# Reading a nanobody interface with FKBP7, one substitution at a time

The target is the FKBP-type domain of mouse peptidyl-prolyl cis-trans isomerase FKBP7.

Target sequence: GDLLNAHYDGYLAKDGSKFYCSRTQDEGHPKWFVLGVGHVIKGLDIAMMDMCPGEKRKVIIPPSFAYGKEGYAEGKIPPNATLMFEIELYAVT

Starting nanobody, numbered sequentially: QVQLVESGGGLVQAGGSLRLSCAASGLPFELYSMGWFRQAPGKEREFVAAIDIMDLTNYADSVKGRFTISRDNSKNTQYLQMNSLKPEDTAVYYCAAKLTVYGYEEEDFDYWGQGTQVTVSS

Backbone model:
Amino acid sequence: GDLLNAHYDGYLAKDGSKFYCSRTQDEGHPKWFVLGVGHVIKGLDIAMMDMCPGEKRKVIIPPSFAYGKEGYAEGKIPPNATLMFEIELYAVT
Amino acid sequence: QVQLVESGGGLVQAGGSLRLSCAASGLPFELYSMGWFRQAPGKEREFVAAIDIMDLTNYADSVKGRFTISRDNSKNTQYLQMNSLKPEDTAVYYCAAKLTVYGYEEEDFDYWGQGTQVTVSS
């Protein structure tokens, strides 16, 4: 249940297209996450579990740890999409 | 205590538009996925739309292209813009919130508003 504060960007791994940028939301403030409770996709939960404040990480997340064969958001995340996230962690509380 | 309070419902003619609002209090709004469900007389409550913490949206097939969900974290409020309304859209519309990323069934949502009536006349 740790609370993490981070910026992150999400991409479709297949073609590099960006589907999310945290810096364009909430006046540019880093976003808060809760680990271990299903708050985020499984791949992000795993990837952030051992990150330290100040760390930047690029992670590749297979569809079984992301949105699976159904996809998400009206095809913005296609079926069976592998995702890539760039994560910059600011704080763990 | 968490409260979700809907507003903006009412009577409108077919082809018209309404904008529903749901103001949230008692929760860290930016951490929650927000959604709308509706229940017509004699029917089960059904999913309408949802918006997650990344502003990614999902819609029921029956409303795609006509309804738009949005959120404003600075006001702890989500919105449902309903265009091209049909008599079949007549229902009580409920605001709902969940922390978890997966699932759009009724049981996946943790908090619910009291509902607002939308009536679309022919």
């Amino acid at each position: 249940g740790d609370l993490l504060n981070a910026h992150y960007d999400g991409y479709l791994a297949k073609d590099g297209s960006k589907f999310y940028c945290s810096r364009t939301q909430d006046e540019g403030h880093p976003k808060w996450f809760v680990l271990g409770v299903g708050h985020v996709i499984k791949g992000l939960d795993i990837a952030m579990m051992d990150m330290c404040p100040g760390e930047k990480r690029k992670v590749i997340i297979p569809p079984s740890f992301a949105y699976g064969k159904e996809g998400y958001a009206e095809g913005k995340i296609p079926p069976n999409a592998t995702l890539m996230f760039e994560i910059e962690l600011y704080a763990v509380t | 205590q968490v409260q979700l309070v809907e507003s903006g419902g009412g009577l409108v003619q077919a082809g018209g538009s309404l904008r529903l609002s749901c103001a949230a209090s008692g929760l860290p709004f930016e951490l929650y996925s927000m959604g709308w469900f509706r229940q017509a007389p004699g029917k089960e409550r059904e999913f309408v739309a949802a918006i997650d913490i990344m502003d990614l949206t999902n819609y029921a097939d029956s409303v795609k292209g006509r309804f738009t969900i949005s959120r404003d974290n600075s006001k702890n409020t989500q919105y449902l813009q309903m265009n091209s309304l049909k008599p079949e859209d007549t229902a009580v519309y409920y605001c709902a919130a969940k922390l978890t990323v997966y699932g759009y069934e009724e049981e996946d949502f943790d908090y619910w508003g009291q509902g607002t009536q939308v009536t679309v006349s022919s």

Every structure and outcome here is a model's prediction, and none has been measured.

## 1. Valine 101 to leucine

The binder's Val101, in CDR3, nestles against target His39, Val40 and Ile41 and makes a backbone-to-backbone hydrogen bond with Gly38. Leucine appears to compromise predicted binding severely, so the starting design remains the incumbent. The model cannot place this mutant reliably; perhaps the longer side chain crowds a snug site.

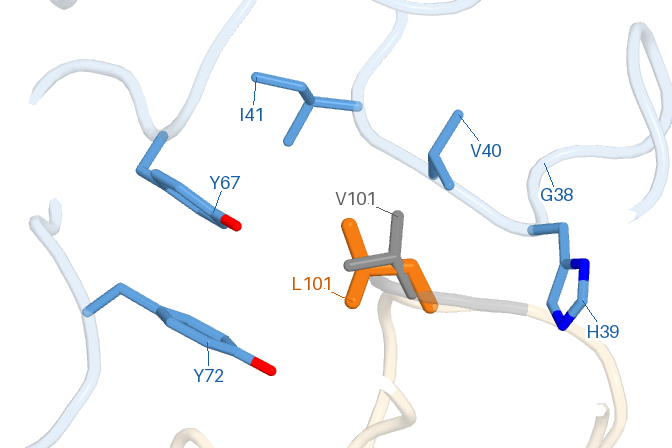
Valine 101 to leucine near target Gly38, His39, Val40 and Ile41, with the old side chain gray, the new one orange and target residues blue. Each close-up shows one of several predicted models, with close polar atoms joined by dashes; the text follows the consensus of the predictions, so the two can differ.

## 2. Tyrosine 104 to phenylalanine

The binder's Tyr104, also in CDR3, leans on target Tyr72 and hydrogen-bonds to it. Predicted affinity with phenylalanine stands above the incumbent's, and this mutant takes over. The ring contact survives without the bond, suggesting that the hydroxyl does not repay the cost of shedding its water.

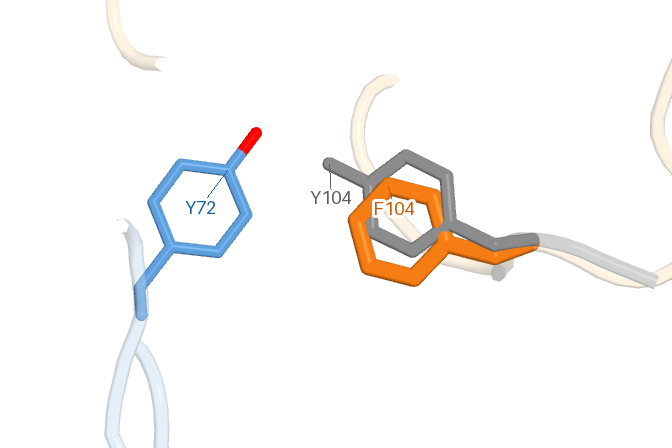
Tyrosine 104 to phenylalanine beside target Tyr72.

## 3. Leucine 99 to glutamate

Leu99, in the binder's CDR3, rests against target His39. Modelled binding with glutamate is weaker, and leucine stays.

Glu99 hydrogen-bonds to His39, and binder Tyr102 gains contact with target Ala66 and Tyr67. However, binder Leu31 loses its backbone hydrogen bond to His39, and Val101 loses touch with His39 and Val40. Leucine's nonpolar bulk may hold this cluster together.

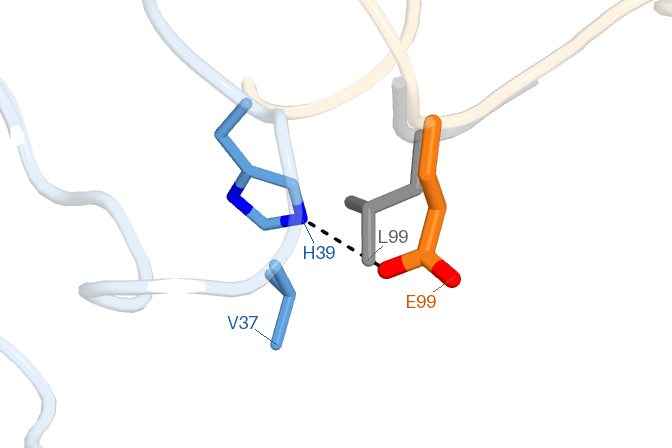
Leucine 99 to glutamate near target Val37 and His39.

## 4. Aspartate 52 to arginine

The binder's Asp52, in CDR2, touches and hydrogen-bonds to target Tyr72. Against the incumbent, arginine likely loses heavily on predicted binding and is dropped. No dependable complex emerges, but a long, positive side chain is plausibly a poor replacement for a short hydrogen-bond acceptor.

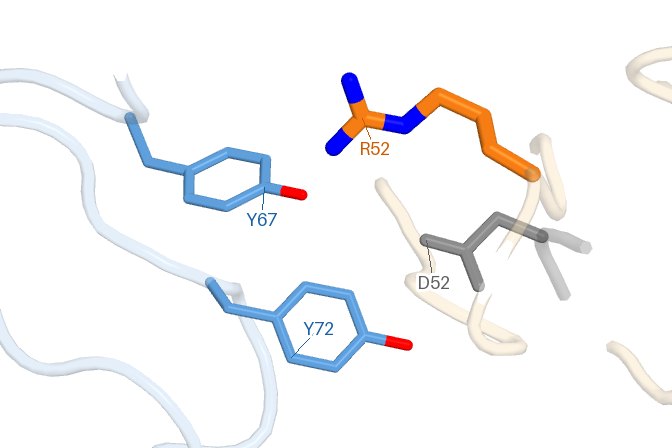
Aspartate 52 to arginine near target Tyr67 and Tyr72.

## 5. Tyrosine 102 to aspartate

The binder's Tyr102, in CDR3, lies against target Ile41 and Lys42 and hydrogen-bonds to the backbones of Lys42 and Ala66. With aspartate, predicted association is strongly disfavored, so tyrosine remains. The mutant's placement is uncertain; aspartate probably lacks both the reach for those bonds and the surface to cover Ile41.

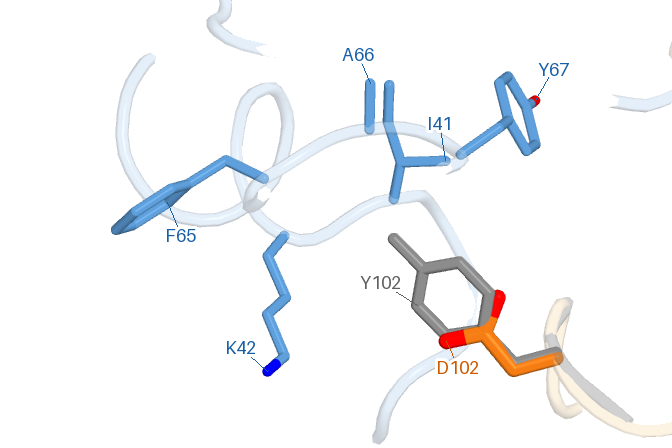
Tyrosine 102 to aspartate, laid onto the incumbent's pose, near target Ile41, Lys42, Ala66 and Tyr67.

## 6. Threonine 57 to alanine

Thr57, in the binder's CDR2, only grazes target Ala73 and Glu74. With alanine, computed binding improves, and the mutant becomes the incumbent. Ala57 is just as peripheral, so the contacts do not explain the gain.

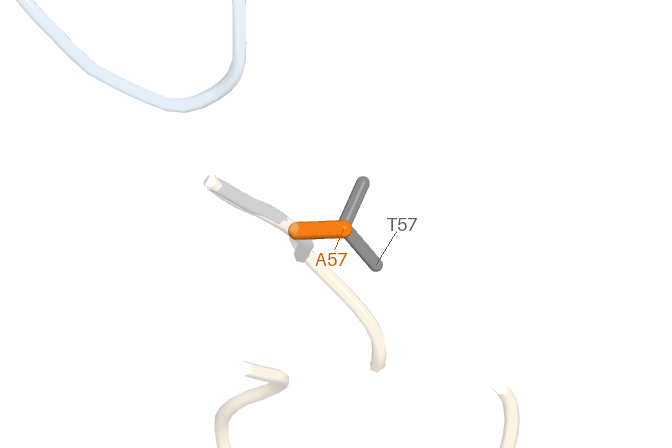
Threonine 57 to alanine, with no target residue close enough to draw.

## 7. Isoleucine 53 to leucine

The binder's Ile53, in CDR2, hydrogen-bonds through its backbone to target Lys31. Leucine appears to compromise predicted binding and is not kept. It preserves that bond and adds contact with target His39, so the contacts offer no clear reason for the loss.

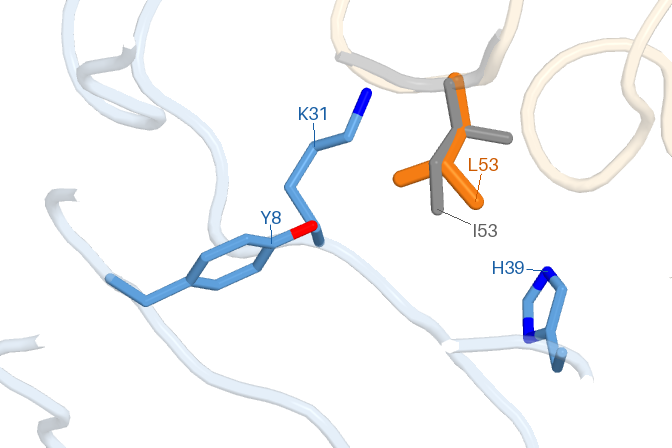
Isoleucine 53 to leucine near target Tyr8, Lys31 and His39.

## 8. Asparagine 58 to methionine

Asn58, in the binder's CDR2, sits against target Tyr72 and hydrogen-bonds to the backbone of Ala73. Predicted affinity with methionine falls far below the incumbent's, and asparagine stays. Met58 touches both target residues but loses the bond, which suggests that nonpolar contact cannot replace the amide.

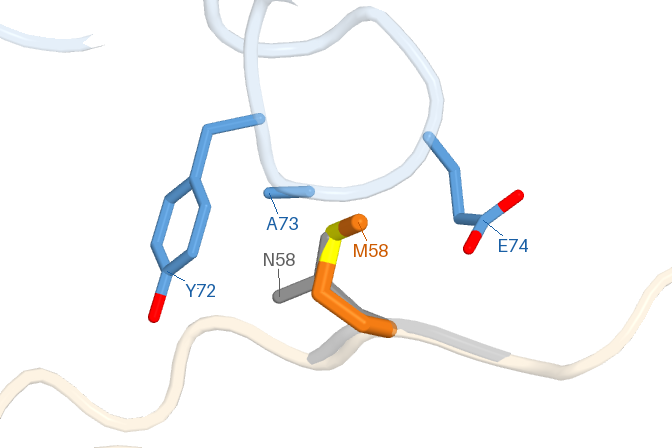
Asparagine 58 to methionine near target Tyr72, Ala73 and Glu74.

## 9. Leucine 99 to threonine

The binder's Leu99, resting on target His39, now becomes smaller and partly polar. Modelled binding is much weaker, and the mutant is discarded. Thr99 still touches His39, but binder Leu31 loses its backbone bond to that histidine and Val101 loses contact with it. As with glutamate, the damage seems to spread through the neighbors.

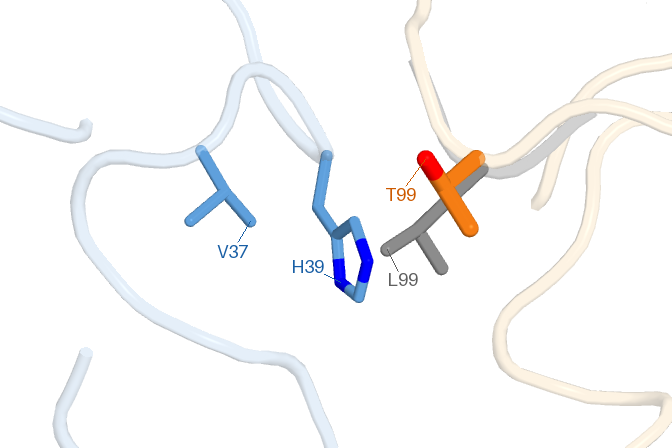
Leucine 99 to threonine near target Val37 and His39.

## 10. Leucine 56 to proline

The binder's Leu56, in CDR2, fits against target Phe19, Tyr72 and Ala73. Proline likely loses to the incumbent by a wide margin in predicted binding and is set aside. The model finds no convincing arrangement. Proline could both strip away nonpolar contact and distort the loop.

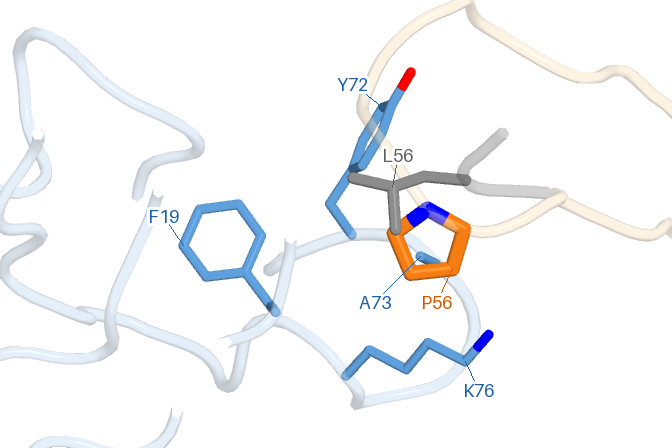
Leucine 56 to proline, laid onto the incumbent's pose, near target Phe19, Tyr72, Ala73 and Lys76.

## 11. Asparagine 58 to isoleucine

The binder's Asn58, which contacts target Tyr72 and bonds to the Ala73 backbone, is swapped for a branched hydrocarbon. Predicted association is strongly disfavored, and the incumbent stands. Ile58 keeps the Tyr72 contact, and binder Asn73 gains one with target Asp26. The bond to Ala73 is again missing, the likeliest cause.

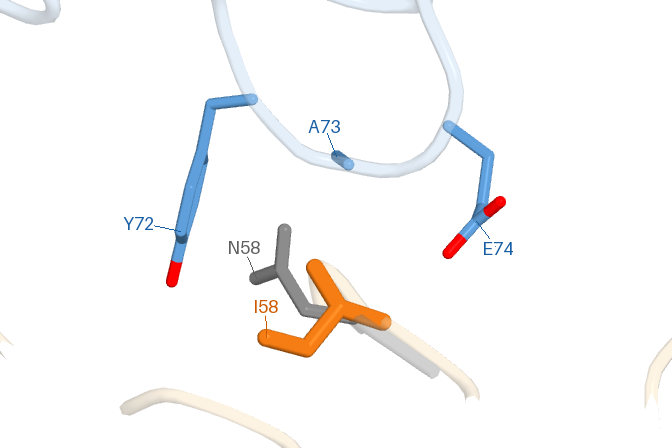
Asparagine 58 to isoleucine near target Tyr72, Ala73 and Glu74.

## 12. Asparagine 58 to lysine

Here the binder's Asn58, beside target Tyr72 and Ala73, gives way to a long, charged side chain. Computed binding suffers badly, so asparagine is retained. The mutant has no trustworthy docked structure. Lysine can donate hydrogen bonds, so the site seems to need asparagine's length and geometry as well as its polarity.

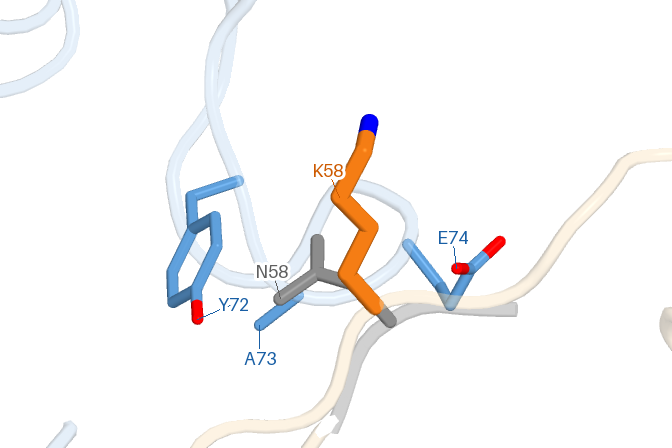
Asparagine 58 to lysine near target Tyr72, Ala73 and Glu74.

## 13. Serine 33 to asparagine

Ser33, in the binder's CDR1, makes no consistent contact with the target. Asparagine appears to boost predicted binding, and this mutant is the new incumbent. Asn33 makes no lasting contact either, and binder Tyr102 stops resting against target Lys42. The contacts leave the gain unexplained, though an effect on loop shape is possible.

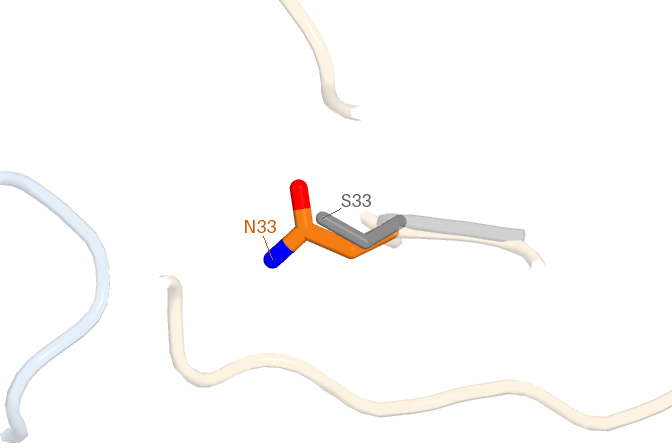
Serine 33 to asparagine, with no target residue close enough to draw.

## 14. Leucine 99 to glycine

This substitution removes the side chain that the binder's Leu99 sets against target His39. Predicted affinity stands far below the incumbent's, and leucine stays.

Gly99 merely brushes target Gly38 and His39. Binder Leu31 loses both its side-chain contact and its backbone bond with His39, and binder Ile53 parts from target Phe33. Glutamate, threonine and glycine all cost that same bond, suggesting that Leu99 supports the way CDR1 meets the target.

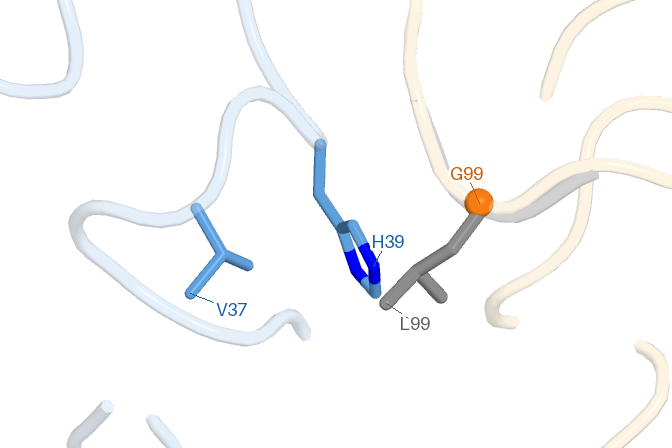
Leucine 99 to glycine near target Val37 and His39.

## 15. Tyrosine 59 to phenylalanine

The binder's Tyr59, in CDR2, touches target Glu74 and hydrogen-bonds to it through its own backbone. Modelled binding with phenylalanine is about the same, so the incumbent is unchanged. Both interactions persist, and the hydroxyl seems dispensable.

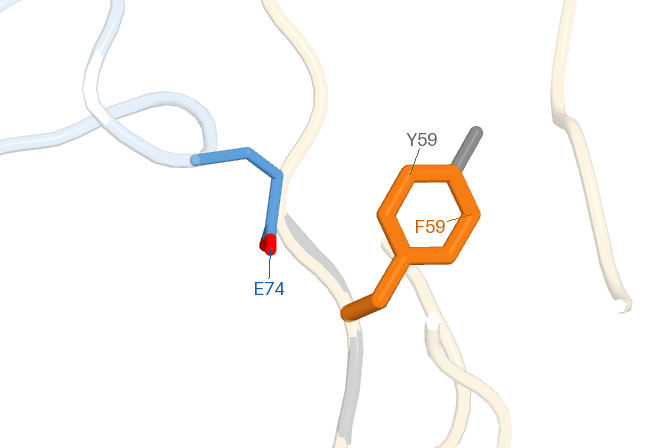
Tyrosine 59 to phenylalanine beside target Glu74.

## 16. Threonine 100 to serine

Thr100, in the binder's CDR3, lies against target Gly38. Serine likely loses to the incumbent on predicted binding and is dropped. Ser100 trades that contact for a hydrogen bond to the Gly38 backbone, while binder Tyr102 loses its contact with target Ile41 and its bond to Ala66. The smaller side chain may let the loop shift.

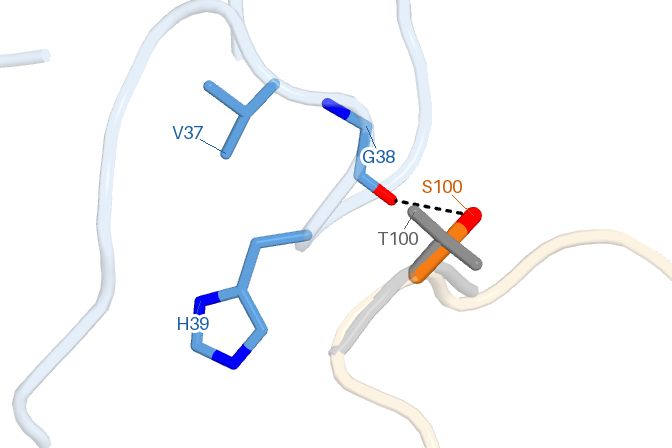
Threonine 100 to serine near target Val37, Gly38 and His39.

## 17. Threonine 100 to tyrosine

The binder's Thr100, against target Gly38, now becomes a large aromatic residue. Predicted association is roughly on par with the incumbent's, and threonine remains. Tyr100 preserves the Gly38 contact. Taken with serine, this suggests that keeping that contact matters more than the exact side chain.

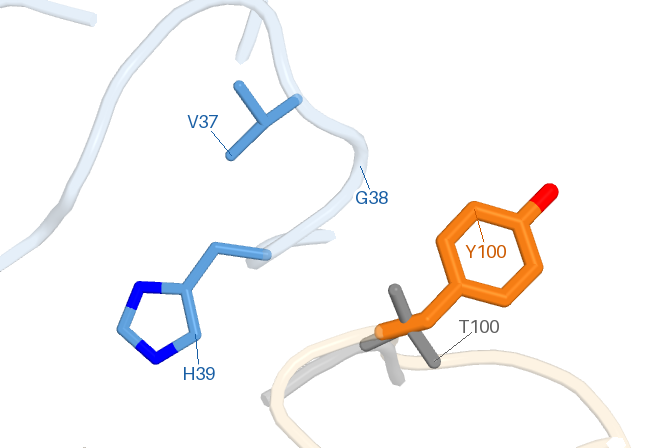
Threonine 100 to tyrosine near target Val37, Gly38 and His39.

## 18. Leucine 31 to valine

The binder's Leu31, in CDR1, touches target Trp32 and His39 and bonds to His39 through its backbone. With valine, computed binding is essentially unaffected, and the incumbent stays. Val31 keeps these interactions, and binder Leu56 picks up contact with target Lys76. A smaller nonpolar residue apparently suffices.

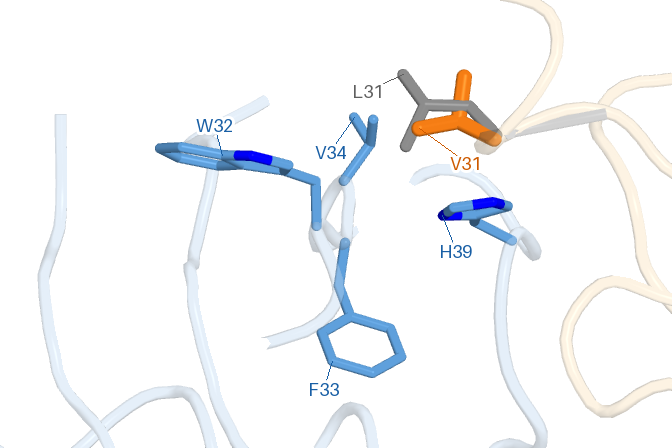
Leucine 31 to valine near target Trp32, Phe33, Val34 and His39.

## What this target wants from a binder

The best design is mutant 13, which combines tyrosine 104 to phenylalanine, threonine 57 to alanine and serine 33 to asparagine. Its interface is confidently modelled, and its predicted binding is far stronger than the starting nanobody's.

Final sequence: QVQLVESGGGLVQAGGSLRLSCAASGLPFELYNMGWFRQAPGKEREFVAAIDIMDLANYADSVKGRFTISRDNSKNTQYLQMNSLKPEDTAVYYCAAKLTVYGFEEEDFDYWGQGTQVTVSS

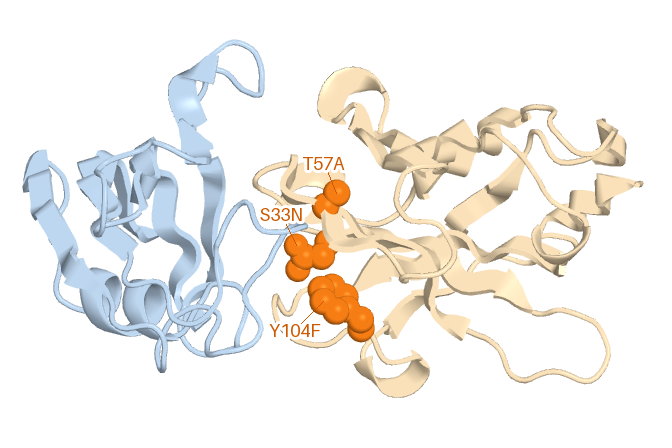
The final complex, with the target pale blue, the binder pale orange and the side chains that differ from the start as orange spheres.

Along the target's loop from Gly38 to Ile41, the predictions favor leucine at binder position 99, compact valine at 101, and tyrosine at 102, which reaches the backbone of target Lys42 and Ala66. Binder position 31 accepts leucine or valine, and 100 accepts threonine or tyrosine.

Around target Tyr72 and Ala73, they favor the binder's short, hydrogen-bonding Asp52 and Asn58 alongside nonpolar Leu56. Binder position 59 takes tyrosine or phenylalanine, and 53 prefers isoleucine to leucine. Binder Met54, Asp55, Lys64 and Asn73 also contact the target but go untested.

The predicted gains come from outside these anchors: Asn33, Ala57 and Phe104 make no firm target contact in the final model. The predictions argue against shrinking or charging binder position 99, shrinking 100, lengthening 101, or putting arginine at 52, proline at 56 or aspartate at 102. They also disfavor giving up the amide at 58, or accepting a new hydrogen bond that costs neighboring residues their hold on the target.